# A minibinder against the ArnR1-like winged helix-turn-helix domain

An arginine on one helix of the target, an ArnR1-like winged helix-turn-helix domain-containing protein, meets the binder through charge, hydrogen bonding and packing all at once. Around it lie a hydrophobic patch and further basic side chains. The binder is a helical miniprotein of 92 residues. Every structure and effect described here is predicted, and none rests on measurement.

Target sequence: MGKTLEPVAIFALRKSRIRREVLGYLISIYPSKSYASEIARKTRLRATDVCGALNGLSDRFKKETSLVDLNLVEKTEKDNYIFYRATELGARTWNTIRE

Starting binder: SPAADAALEKKLEERFLKLVEQMLKVLREMEDKAPGSPKLQKVLPKMKKVLKEVIEPNDDETLEEYRAYLESKEKQHKILAAEFKAIDAELN

This is the structural model for those sequences.
């Protein structure tokens, strides 16, 4: 039985260094959760690019290829804070493109 | 032109998605049958290498370079998929 991979997710990661860096960071801290400003600090990316990669709400980042919509990252909300964590699919997809 | 580049980029995305989907399907079949076939055990790593090359990021490529690269990988996949099909026919 092979890995379950989504061609659209592979394409999204291949085409966007920012998506790869955000996902890679979240995988490195799994199972811990993080939030957008910490991710931006740790990856040395602009906060707007981090949010775009995660949620896709800009001209540079479409929603349908965002990390959350592709289920590579899960989003949780608690007490008006939004947290992100890599999923098992995210880790498997990441390992496929890195190896 | 920006419009022409966007159209080409979309077409290359569609070709990429089709190629990866096809390769993953063939790889699953090869992995299922490889334990019983020394011939497939030789072909399987070659197909995995091509897939790795297809998905490998290259942040500096132009659209034209990407088009040529993808076409080369489509050809490599076709050759290996034909080799698999021939081996599979012998197993059945």
């Amino acid at each position: 039985m092979g890995k379950t991979l989504e061609p659209v997710a592979i394409f999204a990661l291949r085409k966007s260094r920012i998506r790869r860096e955000v996902l890679g960071y979240l995988i490195s801290i799994y199972p811990s959760k993080s939030y957008a400003s910490e991710i931006a600090r740790k990856t040395r990316l602009r906060a707007t690019d981090v949010c775009g990669a995660l949620n896709g709400l800009s001209d540079r980042f479409k929603k349908e290829t965002s990390l959350v919509d592709l289920n590579l990252v899960e989003k949780t909300e608690k007490d008006n804070y939004i947290f992100y964590r890599a999923t098992e699919l995210g880790a498997r997809t990441w390992n496929t493109i890195r190896e | 032109s920006p419009a022409a580049d966007a159209a080409l980029e979309k077409k290359l995305e569609e070709r990429f998605l089709k190629l990866v989907e096809q390769m993953l399907k063939v790889l699953r079949e090869m992995e299922d049958k490889a334990p019983g076939s020394p011939k497939l055990q030789k072909v399987l790593p070659k197909m995995k290498k091509v897939l790795k090359e297809v998905i490998e990021p290259n942040d500096d490529e132009t659209l034209e370079e990407y088009r040529a690269y993808l076409e080369s990988k489509e050809k490599q996949h076709k050759i290996l998929a034909a080799e698999f099909k021939a081996i599979d026919a012998e197993l059945n």

That arginine is target R14. At the start, the binder's first helix lies across target L5, P7, V8, I10, F11 and R14, while its second helix reaches target T96, I97 and E99. The loop that follows faces target R14 and R20. All mutations are in the binder, and each mutant is built on and compared with the current lead, initially the starting design.

## The second helix and its loop

The binder carrying E31Y/K52R is predicted to underperform the current lead in binding the target. Binder K52 rests against target E99 in the lead, while E31 has no steady partner. The mutant cannot be placed with confidence, so contacts do not reveal whether the bulkier positive group or the new aromatic ring is responsible.

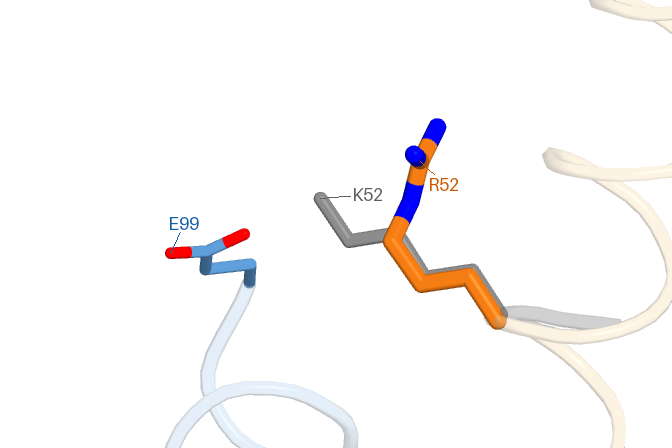
K52R beside target E99, overlaid on the earlier design's pose, with the old side chain gray, the new one orange and target residues blue. Throughout, dashed lines are the polar contacts of just the one model drawn; the text follows the consensus of the predictions, so the two can differ.

P57I/N58D is a probable impairment on this target. Binder P57 sits against target R14 and R20, and N58 only grazes that same R14. No reliable pose emerges for the mutant. Proline restricts the backbone, so its removal may loosen the loop, and an extra acid near the arginines does not rescue the pair.

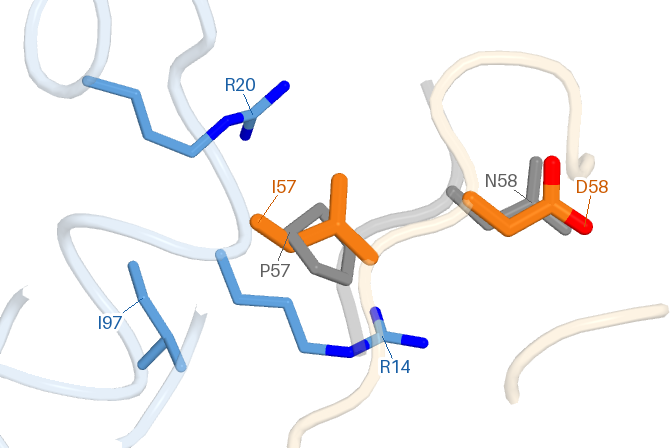
P57I/N58D with target R14, R20 and I97.

## The first helix and the acidic contacts

E13D/L51F in the binder greatly strengthens predicted binding, and this mutant becomes the lead. Like the glutamate before it, binder D13 lies against target F11, but it also forms a salt bridge with target K15, as binder E9 now does. Binder F51 brushes target I10 and T96, where leucine makes no steady contact.

Elsewhere, binder L24 gains target P7, while binder F16 leaves target I10 and binder Y66 leaves target R14. These scattered shifts suggest that the helices settle differently on the target, though neither mutation can be credited alone.

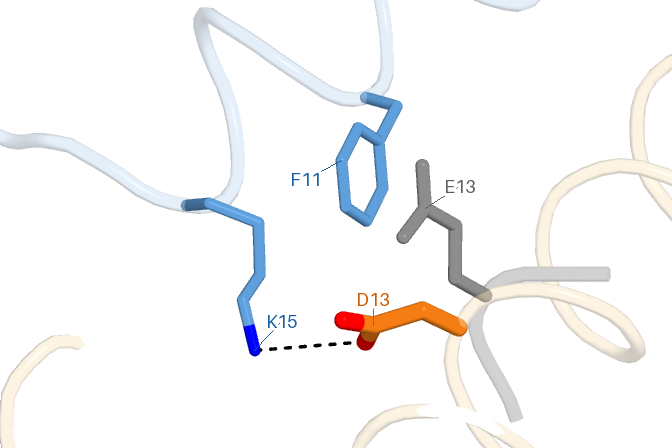
E13D with target F11 and K15.

Carrying E21T/R28N, the binder is predicted to bind better than the current lead, and both mutations are kept. Binder T21 maintains the contact with target P7 using a small, uncharged side chain, plausibly a better neighbor for a proline ring. Binder N28 reaches target K3, whereas R28 has no steady contact. Removing a positive charge near that lysine may also help.

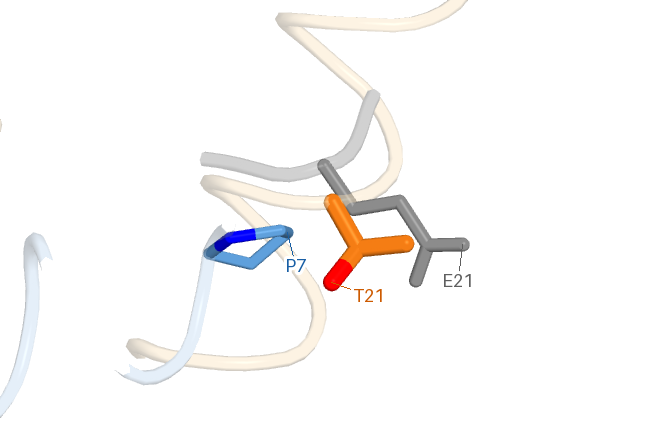
E21T beside target P7.

With E61M/E74T, affinity for the target will probably decrease, so the lead stands. The salt bridge from binder E61 to target R14 gives way to a glancing touch from methionine, although binder D13 gains packing against target K15. Binder position 74 stays off the interface either way, making the lost charge pair the likelier cause.

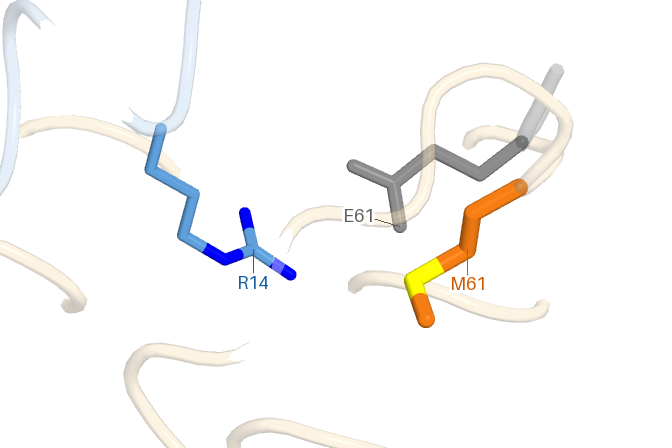
E61M beside target R14.

## Packing around target I10 and R14

T21L/I55W leaves the design a far weaker binder in prediction. In the lead, binder I55 nestles among target I10, T96 and I97, and binder T21 meets target P7. Both replacements are larger, and the mutant has no dependable pose. Crowding is a reasonable inference, particularly where tryptophan replaces a compact isoleucine.

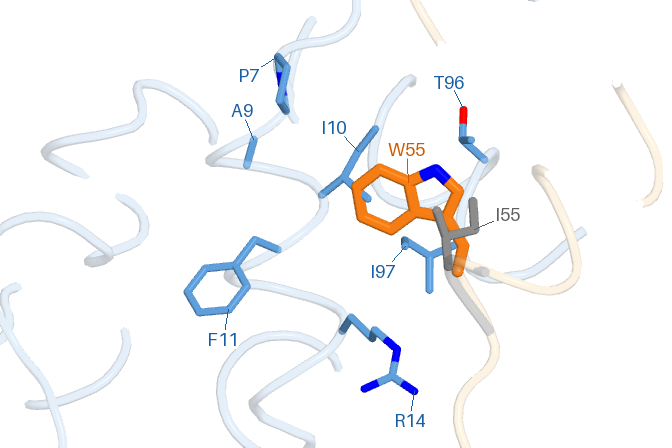
I55W overlaid on the earlier design's pose, with target residues including I10, R14, T96 and I97.

The binder carrying F16I/P57W is expected to underperform the current lead by a wide margin. Binder I16 still meets target F11 and R14, and binder W57 adds target R14 to the R20 and I97 that proline touches in this lead. However, binder K52 loses the hydrogen bond it now makes to the backbone of target T96. Keeping the same neighbors need not preserve the fit: the flat ring at position 16 or the rigidity at position 57 may be what is missing.

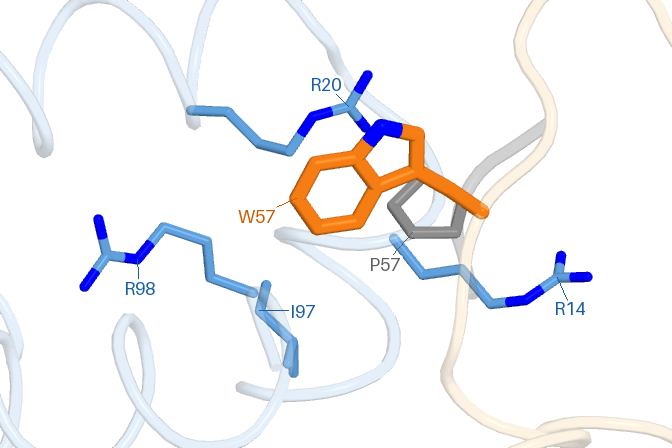
P57W with target R14, R20, I97 and R98.

Y69M/H77F is a probable improvement on the target and is carried forward. Both positions lie in the binder's third helix, where neither original residue makes a steady target contact. Binder M69 now just reaches target R14, and F77 remains off the interface. The contacts explain little here; better packing within the binder is one possibility.

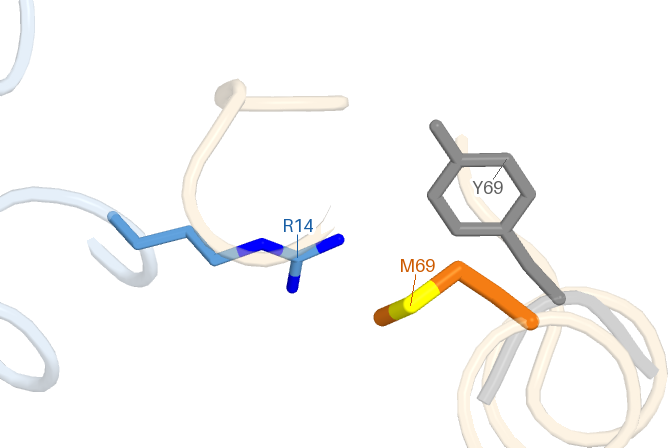
Y69M near target R14.

V54E/I55D, in the binder's second helix, greatly weakens predicted binding. Binder V54 makes a backbone hydrogen bond to target R14, and binder I55 covers target I10, T96 and I97. The mutant yields no trustworthy pose. Despite the basic residues nearby, a carboxylate is costly to bury against isoleucines, which may account for part of the loss.

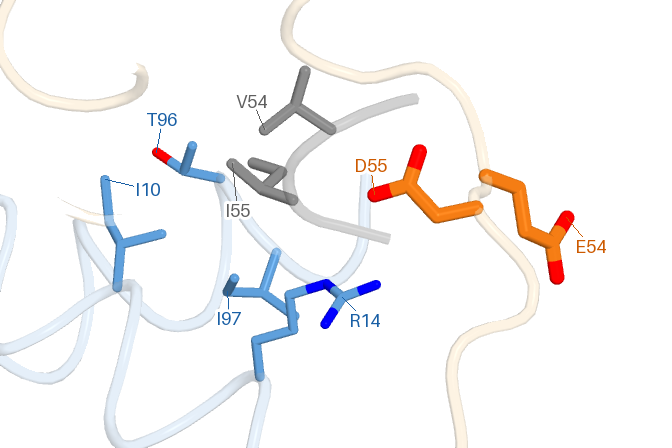
V54E/I55D overlaid on the earlier design's pose, with target I10, R14, T96 and I97.

## The helical flanks

Carrying D13Q/K52T, the binder is predicted to bind worse than the current lead. Binder Q13 stays on target F11, but the salt bridges from binder positions 9 and 13 to target K15 disappear. The shorter T52 gives up the hydrogen bond to target T96 and only skims target E99. Both flanks lose polar contacts together, so the cost cannot be assigned to either.

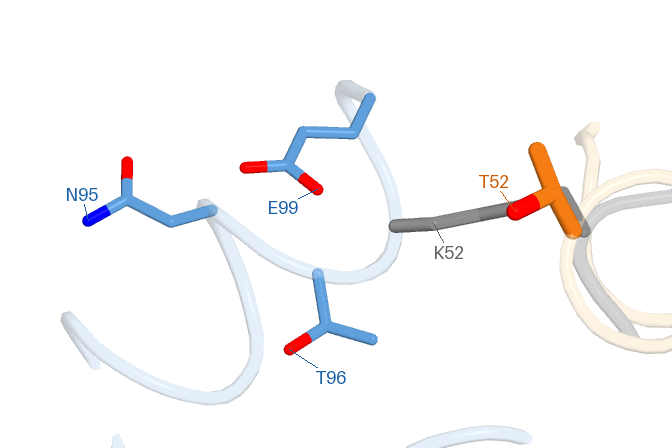
K52T with target N95, T96 and E99.

With R15M/S72D, affinity will probably stay put, and the lead is unchanged. Neither binder position has a steady target contact before or after, which is consistent with their tolerating a change in charge.

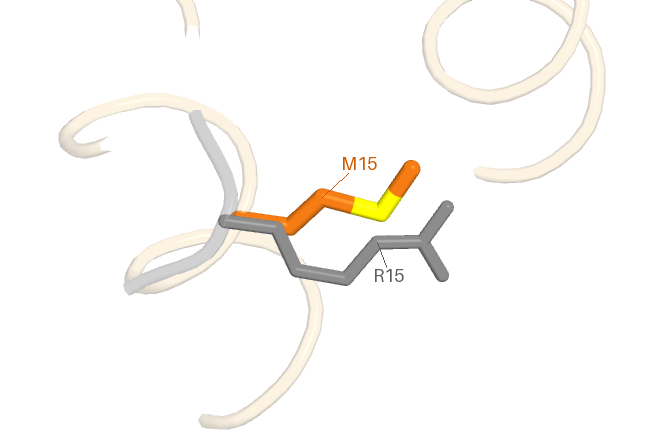
R15M, with no target residue close enough to be drawn.

L17F/T21S leaves the design a weaker binder as modelled. Binder L17 spans target P7, V8 and F11, whereas phenylalanine loses the last of these. Binder S21 still meets target P7, with one methyl group less to offer. New contacts with target K3, including a backbone hydrogen bond from binder N28 and a salt bridge from binder D32, apparently do not make up for a poorer fit on the hydrophobic patch.

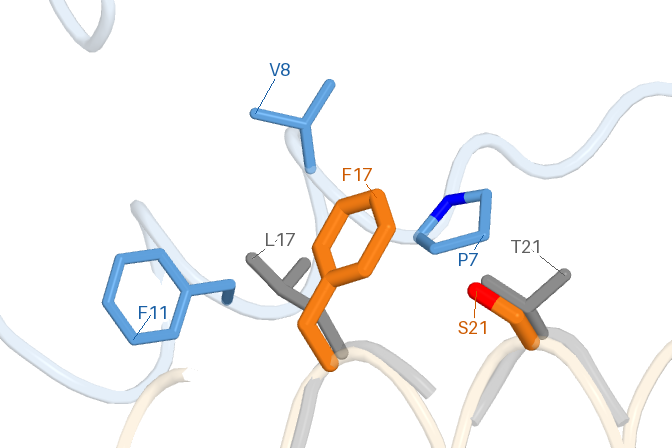
L17F/T21S with target P7, V8 and F11.

## The loop and the charged rim

The binder carrying D59G/M69Y is predicted to fall far short of the current lead. Glycine removes the salt bridge from binder D59 to target R20 and may make the loop more flexible. M69Y restores the starting tyrosine and loses the light touch on target R14. Either mutation may contribute, and a new salt bridge from binder K52 to target E99 does not compensate.

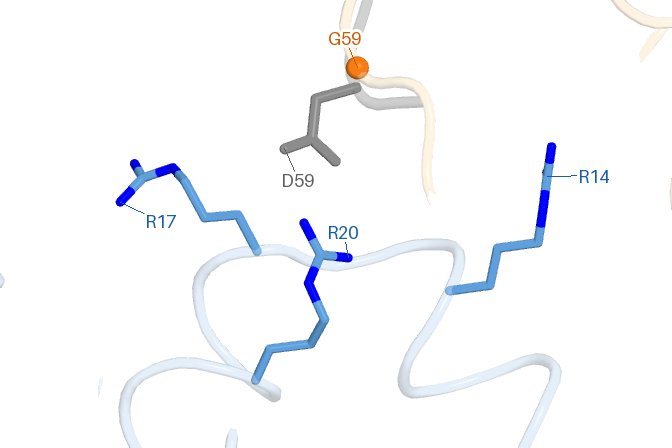
D59G with target R14, R17 and R20.

K52H/N58Q is a probable wash and is not carried forward. Binder H52 lies against target M1, T96 and E99 without lysine's hydrogen bond, and Q58 drops a marginal contact with target R14. Binder N28 also picks up target G2 and K3. The hydrogen bond from position 52 therefore seems replaceable, at least when other contacts form.

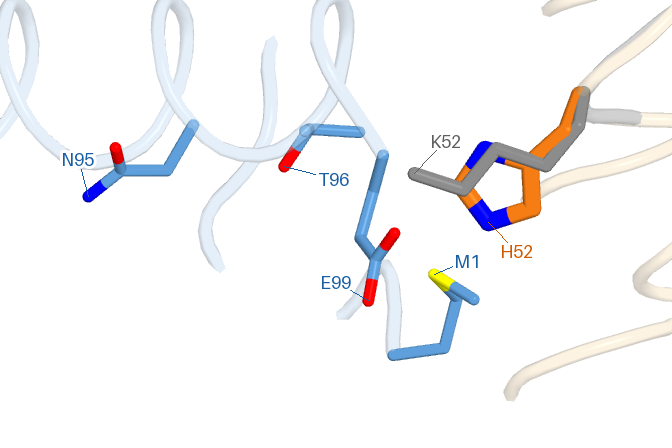
K52H with target M1, N95, T96 and E99.

D13N/E56K in the binder leaves predicted binding about as it is, and the lead stays. Binder N13 keeps target F11 but loses the salt bridge to target K15, suggesting that this bridge is dispensable here. Binder position 56 bonds to target R14 through its backbone, which would explain why that contact survives a charge reversal. Binder E31 also gains a contact with target M1.

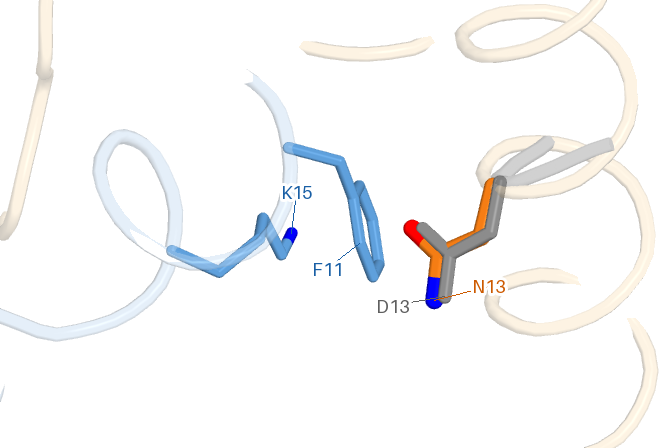
D13N with target F11 and K15.

Carrying K52N/I55W, the binder is predicted to bind far worse than the current lead. Binder W55 touches target I10, I97 and R98 and hydrogen bonds to the I97 backbone, but no longer covers target T96. Binder N52 makes only faint contacts, and binder P57 loses target I97, while binder V20 gains target I10. Both mutants containing W55 fare very poorly, which points to excess bulk, although neither isolates it.

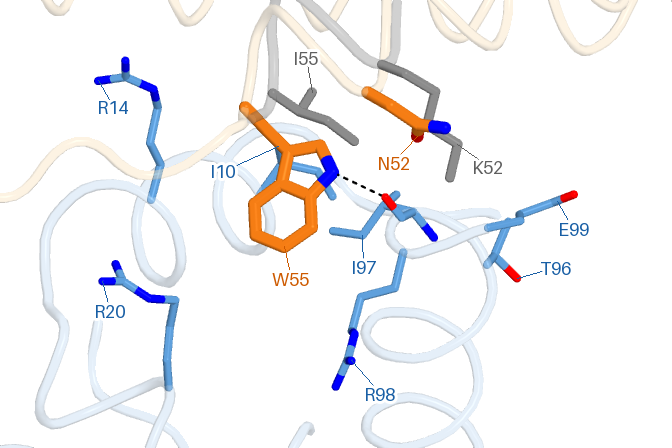
K52N/I55W with target residues including I10, T96, I97, R98 and E99.

With D13Y/E61K, affinity for the target will probably fall steeply. In the lead, binder D13 and E61 pair with target K15 and R14 respectively; the mutant has no convincing pose. Lysine would bring a like charge toward the arginine, and tyrosine may be too large for a position that accepts aspartate or asparagine.

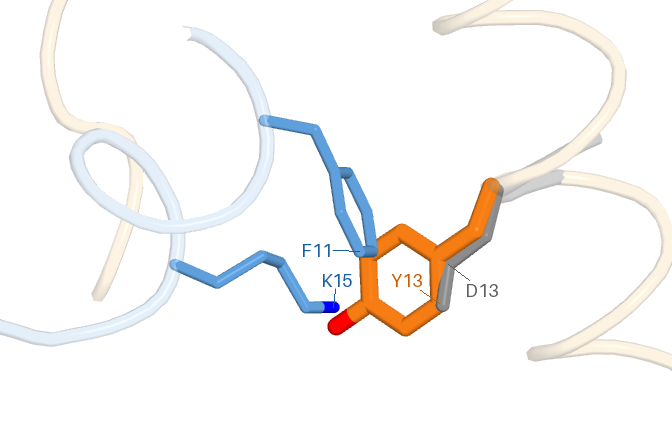
D13Y overlaid on the earlier design's pose, with target F11 and K15.

## The whole interface

The best design overall carries E13D/E21T/R28N/L51F/Y69M/H77F. It is predicted to bind far better than the start, and its interface is modelled with confidence.

Final binder: SPAADAALEKKLDERFLKLVTQMLKVLNEMEDKAPGSPKLQKVLPKMKKVFKEVIEPNDDETLEEYRAMLESKEKQFKILAAEFKAIDAELN

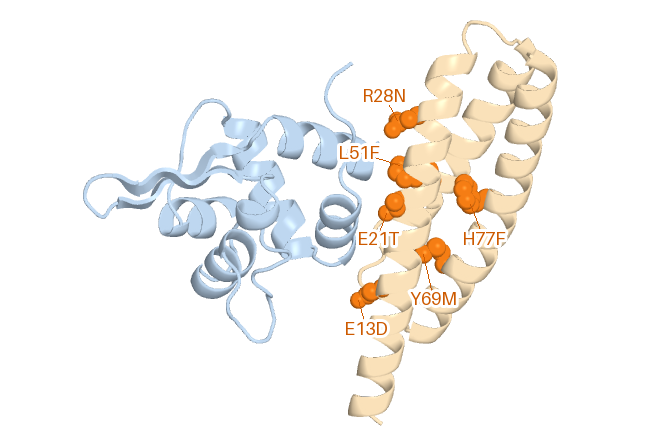
The final complex, with the target pale blue, the binder pale orange and side chains that differ from the start as orange spheres.

The predictions favor a binder loop that answers the target's arginines with acids: D59 for target R20 and E61 for target R14. Backbone hydrogen bonds from binder positions 54 and 56 further hold target R14, and proline appears to suit position 57. Beside the loop, binder I55 supplies a compact hydrophobic side chain for target I10, T96 and I97. Lysine or histidine serves at binder position 52.

Along the binder's first helix, the predictions favor F16, L17, V20, T21 and L24 as a largely nonpolar face over target L5, P7, V8 and F11. A short polar residue, aspartate or asparagine, fits at binder position 13, with binder E9 nearby to meet target K15. Binder N28, F51, M69 and F77 belong to favorable pairs but make no firm contacts in the final interface, so their individual value is unresolved.

Because the mutations come in pairs, the cautions are inferences too. The predictions argue against tryptophan or a charge at binder position 55, against removing the acids at 59 and 61, and against replacing P57 with a bulky residue. They also discourage reshaping the close fit of binder F16 and L17, even with other hydrophobic side chains.